The surface covered by this nanobody lay on a putative ankyrin repeat protein from Smittium culicis, and consisted of helices rich in hydrophobic side chains, bordered by more polar loops. All structures were modeled, and the effects on binding are estimates that no experiment has tested.

Target sequence: MALILKIEKFSLSELNKFLLKACSSGRLEIVKEIVKAGAEIDHNKNLPIAKACKSGSFELVSWLHSNGADLIDPKSKCFYYSCSSHNFGLVVLMTSYGYKLTKGHNEYYKNCVSVFTKLDKH

Starting nanobody: QVQLQESGGGLVQAGGSLRLSCAASGRIDSNYAMGWFRKAPGKEREFVAAILLSSDSTYYADSVKGRFAFSRDNAKNTVYLQMNSLKPEDTAVYYCVAQDLRYGYYGGGRSYYYWGQGTQVTVSS

Backbone model:
């Protein structure tokens, strides 16, 4: 596909920048092409998957984790972004992979759960 | 489009048990997370429990961990919340919720959550 050929002309630094942008937008198919072209899936201490959590795209987060990104890195913003994207499914996914809530993280989790309770039923 | 109907609430003495059911009228499959939330008078609505239908992975609020258990029956398109060792503090209206995991932030403002009407649980001392 023409997109793949265009991506293969870019440096690693450029590919990593494209990866972050695609993850922030939640665009799984574009992310796949950029990774195929050589972008580092765990670039900048797993920032791509943290941006995917911020996007709220469950399928993109799942794909990134399955392909080498570390969703449960305690130093990443994945938990914070999963909560701020109002996606309790992502929070459950993180805990299912062994993400451990510390005392400080527990306070963030409680706040994120209260955000869910403010969602309109309609 | 998913409609959720809770049942199984009622009055029970402290230490007792109830099992809540949440039956879905639309398809609920591995693309969903299911949850239970509760609202008590004078308090904000709070998270109780959730399950990923793709893996049956569960997560519980600290206040109910070890006492409540999530389960499901795929054939009946139904999820359950087994509530044991009930306390007066558990008195609330319990709501079932379904989250459609296919719609992220860029889903164009569509609702990603379906809520039931609620079922009352009252725990007396």
């Amino acid at each position: 596909m023409a997109l793949i050929l265009k991506i293969e002309k870019f440096s690693l630094s450029e590919l990593n920048k494209f990866l972050l942008k695609a993850c922030s937008s939640g665009r799984l198919e574009i992310v796949k092409e950029i990774v195929k072209a050589g972008a580092e899936i765990d670039h900048n201490k797993n920032l791509p998957i943290a941006k995917a959590c911020k996007s709220g795209s469950f399928e993109l987060v799942s794909w990134l984790h399955s392909n080498g990104a570390d969703l449960i890195d305690p130093k990443s913003k994945c938990f914070y972004y999963s909560c701020s994207s109002h996606n309790f499914g992502l929070v459950v996914l993180m805990t299912s992979y062994g993400y451990k809530l510390t005392k400080g993280h527990n306070e963030y989790y409680k706040n994120c759960v209260s955000v869910f309770t403010k969602l309109d039923k309609h | 489009q998913v409609q959720l109907q809770e049942s199984g609430g009622g009055l029970v003495q402290a230490g007792g048990s109830l099992r809540l059911s949440c039956a879905a009228s639309g398809r609920i499959d591995s693309n969903y997370a299911m949850g239970w939330f509760r609202k008590a008078p004078g308090k904000e609505r709070e998270f109780v429990a959730a399950i990923l239908l793709s893996s049956d992975s569960t997560y519980y609020a600290d206040s109910v961990k070890g006492r409540f258990a999530f389960s499901r029956d795929n054939a009946k398109n139904t999820v359950y919340l087994q509530m044991n060792s009930l306390k007066p503090e558990d008195t609330a209206v319990y709501y079932c919720v379904a989250q459609d995991l296919r719609y992220g932030y860029y889903g164009g403002g569509r609702s990603y959550y379906y809520w039931g009407q609620g079922t009352q649980v009252t725990v007396s001392s």

Numbering runs sequentially along each chain, without an antibody scheme. At the outset, the binder's Ala33, Ala50, Val97, Gln99 and Tyr113 gathered around target Phe88, while its framework lay against the target's C-terminal stretch. Each step made replacements in the reference, the best binder up to that point.

Checked in silico, Gly35Asn + Thr58Ser looked like a downgrade. Gly35 in CDR1 had grazed target Phe88, and Thr58 in CDR2 target Val92. The variant had no reliable pose, perhaps because asparagine needed room that glycine had left free.

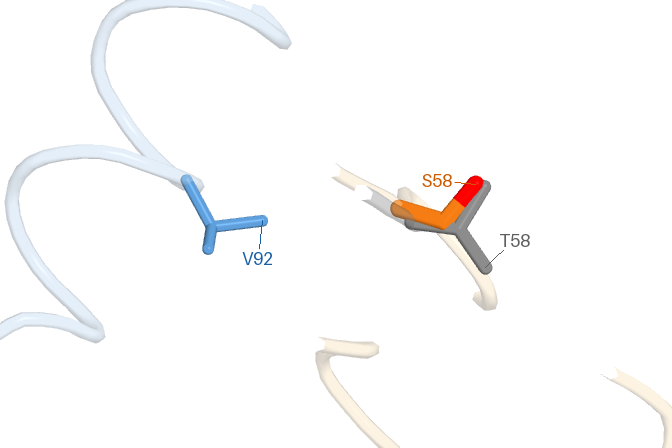
Thr58Ser near target Val92, with the old side chain gray, the new one orange and the target blue. Each close-up shows one of several predicted models, with close polar atoms joined by dashes; the text goes by what most predictions agree on, which may be fewer bonds.

Leu52Tyr + Ser57Asp rendered the binder much less potent in prediction. In CDR2, Leu52 had nestled against target Phe58, Gly89, Val92 and Leu93, while Ser57 skimmed Val92 and Ser96. No convincing complex emerged; a bulky phenol and a charge may have suited this greasy patch poorly.

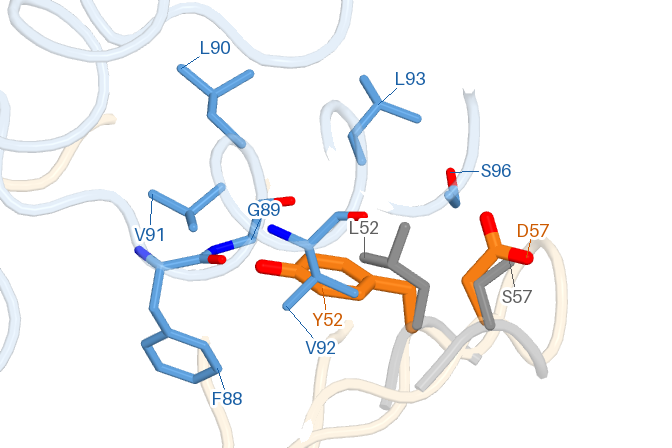
Leu52Tyr + Ser57Asp overlaid on the earlier pose, beside target Phe88 through Leu93 and Ser96.

Tyr59His + Gly104Asn seemed binding-neutral in the model. Tyr59 in CDR2 had touched target Val92, Thr95, Leu101 and Tyr109, and the smaller histidine kept only Tyr109. In CDR3, Asn104 met target Ser57 and hydrogen-bonded to the Gly26 backbone, possibly offsetting that loss. The reference stood.

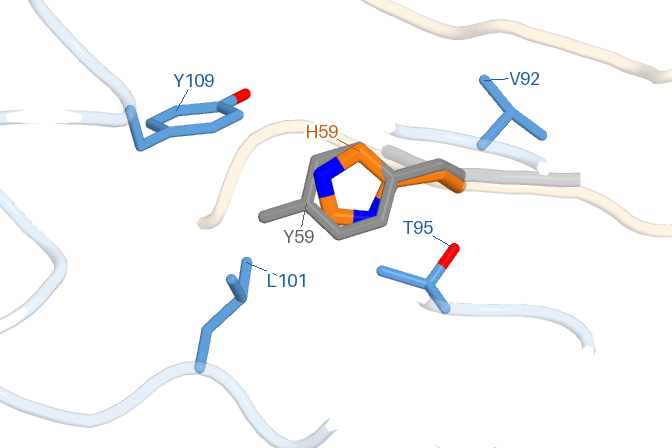
Tyr59His with target Val92, Thr95, Leu101 and Tyr109.

Tyr105Ile + Tyr106Ala looked like a wash computationally and was not kept. Tyr105 had brushed target Ser55 and Gly56, isoleucine brushed Ser25 instead, and neither residue at binder position 106 made lasting contact. These CDR3 rings apparently contributed little.

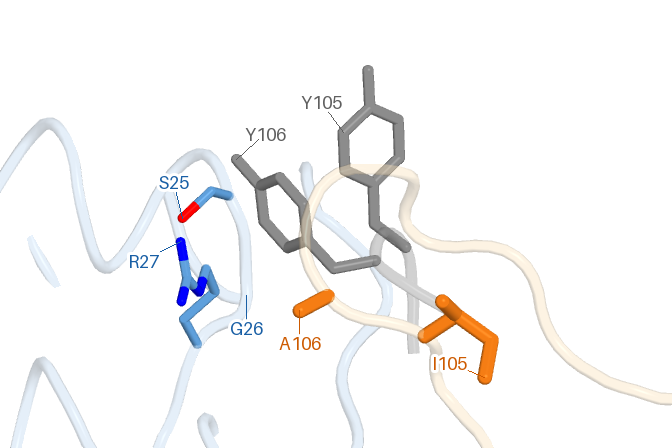
Tyr105Ile + Tyr106Ala near target Ser25, Gly26 and Arg27, with the old binder overlaid on the new pose.

Leu101Phe + Tyr113Ile left the binder far weaker in prediction. In CDR3, Leu101 had rested on target Phe58, while Tyr113 lay against Phe88 and Leu119 and hydrogen-bonded to the His86 backbone. The variant could not be placed confidently, conceivably because branched isoleucine could not supply a flat aromatic face.

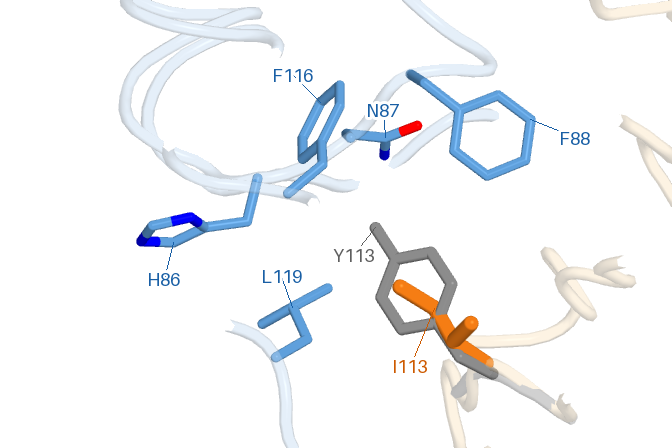
Tyr113Ile overlaid on the earlier pose, among target His86, Phe88 and Leu119.

Gly104Glu + Tyr113Leu seemed to hurt modeled binding badly. An aliphatic chain again replaced the ring beside target Phe88, and no dependable pose resulted. Losing the ring was a plausible cause, although the new charge, where Gly104 had skirted target Ser55 through Ser57, could also have mattered.

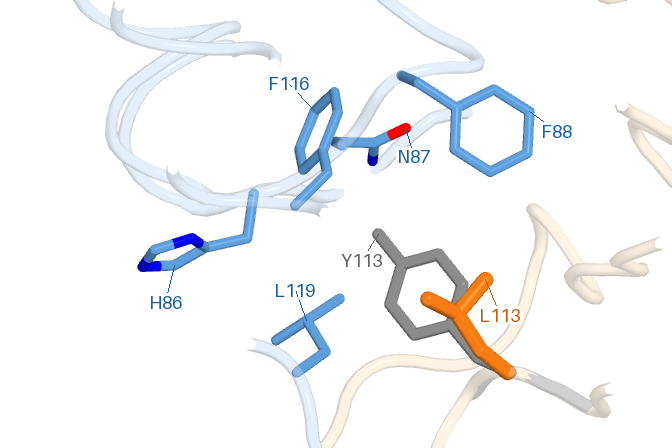
Tyr113Leu overlaid on the earlier pose, among target His86, Phe88 and Leu119.

In silico, Gln99His + Leu101Trp appeared to be a major downgrade. Gln99 in CDR3 had leaned on target Phe88 and hydrogen-bonded to Asn87 and the Gly89 backbone. The pose became uncertain. Histidine may have missed those polar partners, or tryptophan may have crowded target Phe58.

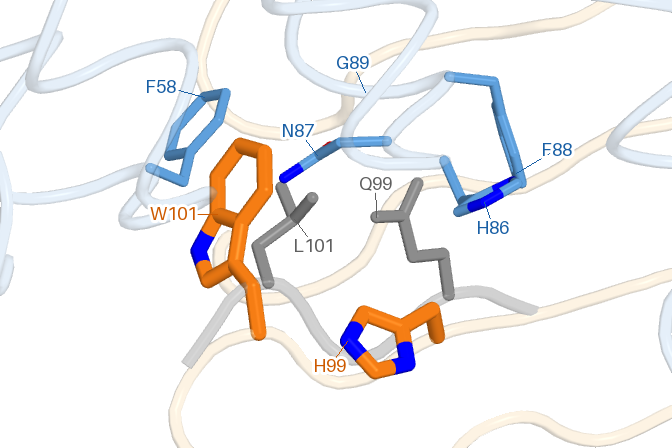
Gln99His + Leu101Trp overlaid on the earlier pose, beside target Phe58 and His86 through Gly89.

Tyr59Trp + Tyr106Arg made the binder more potent in prediction and became the reference. Tryptophan kept target Val92 and Thr95, exchanging Leu101 and Tyr109 for Val91 and Val113. Its broad indole probably suited these valines; Arg106 only grazed target Ser25 and Ser55, though its share was not isolated.

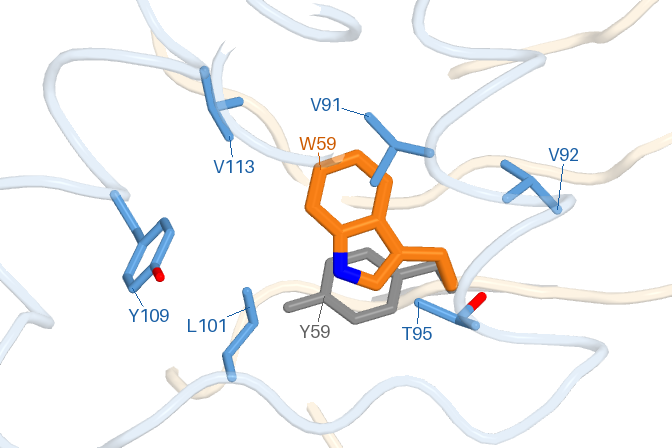
Tyr59Trp with target Val91, Val92, Thr95, Leu101, Tyr109 and Val113.

Met34Lys + Leu52Tyr seemed very harmful to predicted binding. Met34 in CDR1 had scarcely reached target Phe88, whereas Leu52 had fitted against Phe58, Val92 and Leu93. Tyrosine here again accompanied an unreliable pose, suggesting limited space, but lysine at a normally inward-facing position could also have disturbed the nanobody's core.

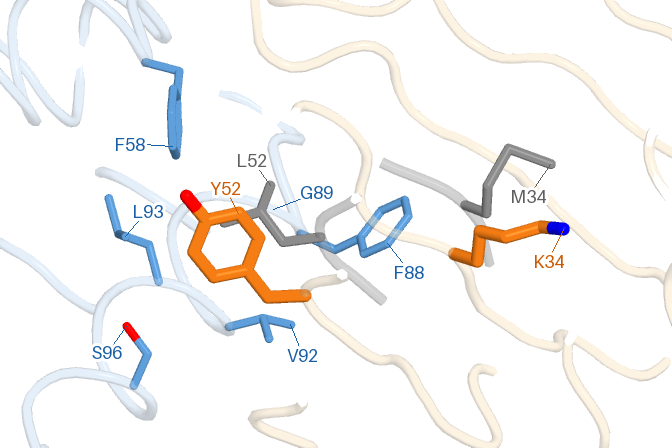
Met34Lys + Leu52Tyr near target Phe58, Phe88, Val92 and Leu93.

When modeled, Ala33Val + Tyr105Arg looked like a steep downgrade. Val33 in CDR1 kept target Phe88 and added Gly89, while Arg105 stayed peripheral, approaching target Lys54. Binder Phe37 moved from target Phe116 to Val113, and binder Glu44 hydrogen-bonded to Ser114. Crowding or charge repulsion was possible, but the contacts offered no clear explanation.

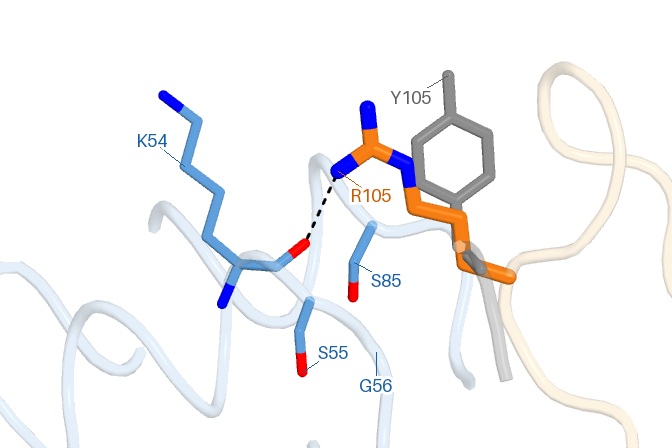
Tyr105Arg near target Lys54, Ser55, Gly56 and Ser85.

Trp59Tyr + Gln99Asp lowered the binder's expected potency. The restored tyrosine lost target Val92, Thr95 and Val113, reaching instead toward Leu101, Asn106 and Tyr109. The shorter aspartate kept hydrogen bonds to the target's Phe88 and Gly89 backbone but lost Asn87. Either change could have been responsible.

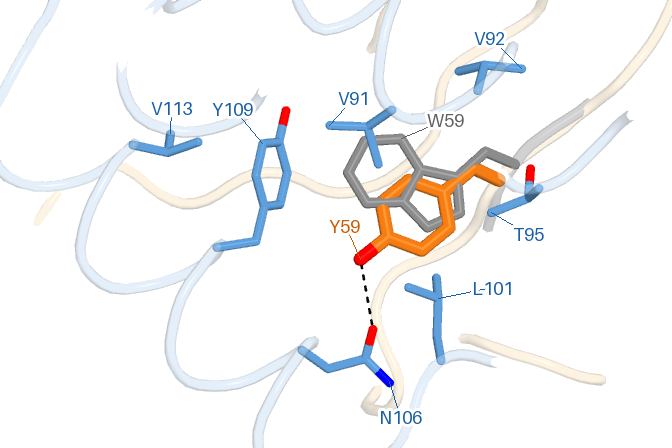
Trp59Tyr with target Val91, Val92, Thr95, Leu101, Asn106, Tyr109 and Val113.

Tyr105Ser + Tyr113Phe seemed to help binding in the model, and both were carried forward. Ser105 gave up tyrosine's faint contacts. Phe113 lost the hydrogen bond to the target's His86 backbone but still lay against His86, Phe88 and Leu119, implying that the ring mattered more than its hydroxyl.

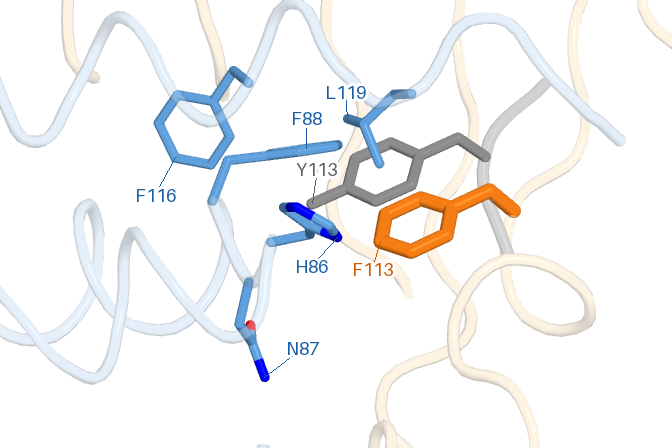
Tyr113Phe among target His86, Asn87, Phe88, Phe116 and Leu119.

Trp59Tyr + Gln99Met proved a large downgrade in silico. Trp59 had by then spanned target Val91, Val92, Tyr109, Val113 and Phe116, and methionine lacked the amide with which Gln99 engaged Asn87 and Gly89. No credible pose remained, perhaps reflecting both losses.

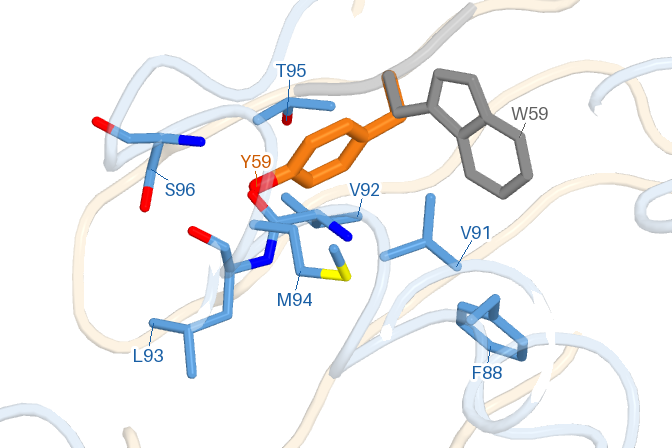
Trp59Tyr overlaid on the earlier pose, beside target Phe88 and Val91 through Ser96.

Gly35Arg + Ala50Ser sharply reduced predicted potency. Gly35 had bordered target Phe88, and Ala50 in CDR2 had pressed against it. The model found no trustworthy arrangement. As with asparagine at binder position 35, added bulk and polarity probably spoiled the space for that ring.

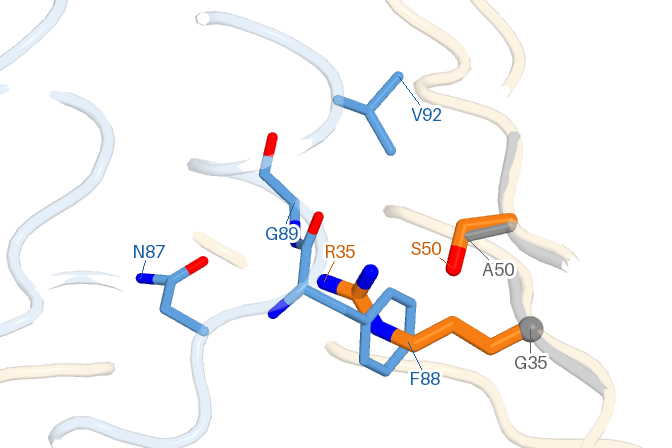
Gly35Arg + Ala50Ser overlaid on the earlier pose, around target Asn87, Phe88, Gly89 and Val92.

Arg110Lys + Phe113Trp seemed to damage computed binding severely. Lys110 in CDR3 just reached target Leu119, where arginine had lacked a steady partner. Trp113 retained phenylalanine's contacts, added target Phe116 and hydrogen-bonded to the His86 backbone, yet binder Phe37 lost target Phe88. The larger ring may have disrupted neighboring packing.

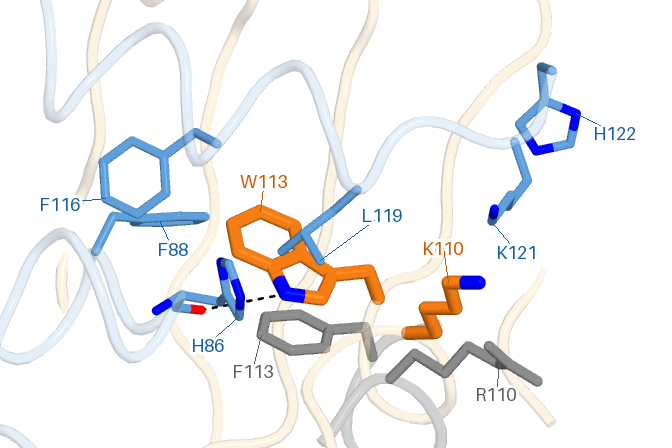
Arg110Lys + Phe113Trp near target His86, Phe88, Phe116 and Leu119.

Evaluated computationally, Leu101Tyr + Arg106His looked like an upgrade and became the reference. Tyr101 kept target Phe58, added Gly89 and hydrogen-bonded through its own backbone to Asn87; His106, like arginine, grazed Ser55. The pose shifted, bringing binder Phe47 onto target Phe88 as Ala33 and Gln99 slipped off that ring, and Gln99 lost its bond to Asn87. Aromatic packing on Phe58 may have helped, so the earlier setbacks with rings at binder position 101 could have arisen from their partner replacements.

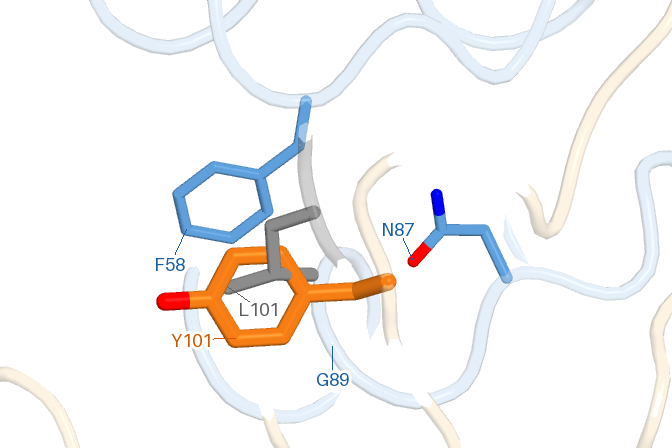
Leu101Tyr with target Phe58, Asn87 and Gly89.

Met34Ile + Tyr103Thr increased predicted potency, and both were kept. Neither Ile34 nor Thr103 in CDR3 held a steady target contact, so the benefit was presumably indirect. The pose moved again: binder Ala33 regained target Phe88, and binder Phe37 left Val113 for Phe116 and Leu119.

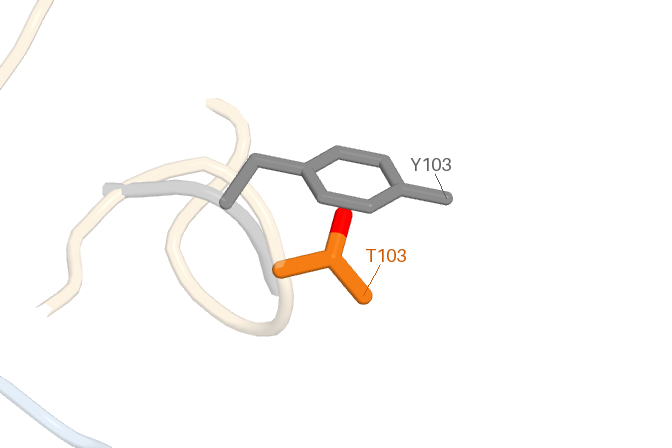
Tyr103Thr, with the old binder overlaid on the new pose and no target residue close enough to draw.

This design was the best overall, with a confidently modeled interface and far better predicted binding than the start. It carried Met34Ile + Tyr59Trp + Leu101Tyr + Tyr103Thr + Tyr105Ser + Tyr106His + Tyr113Phe.

Final nanobody: QVQLQESGGGLVQAGGSLRLSCAASGRIDSNYAIGWFRKAPGKEREFVAAILLSSDSTWYADSVKGRFAFSRDNAKNTVYLQMNSLKPEDTAVYYCVAQDYRTGSHGGGRSYFYWGQGTQVTVSS

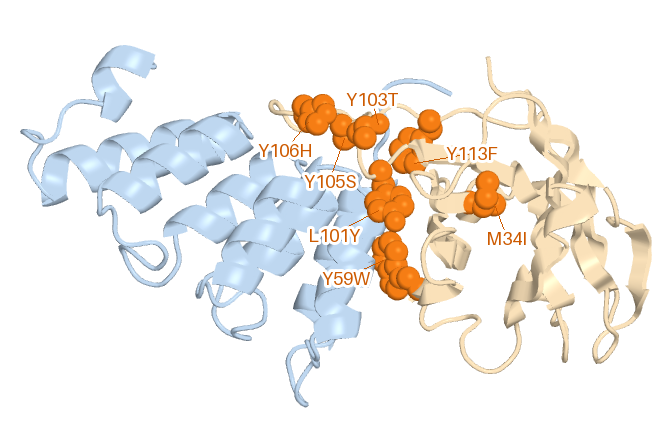
The final complex, with the target pale blue, the binder pale orange and side chains differing from the start as orange spheres.

Although paired replacements left individual credit uncertain, the predictions favored a close, largely hydrophobic enclosure for target Phe88. The binder supplied it with small residues at 33, 35 and 50, Leu52, Val97, and the rings of Phe37, Phe47 and Phe113. They also favored tryptophan at binder position 59 against target Val91, Val113 and Phe116, tyrosine at 101 against target Phe58, and glutamine at 99 to hydrogen-bond with the backbone around target Phe88. At the rim, binder Arg110 formed a salt bridge with target Asp120, while binder positions 103 to 106 accepted more variety. The predictions argued against enlarging binder positions 33, 35 or 52, placing lysine at 34, replacing Gln99, and putting either an aliphatic chain or tryptophan at 113.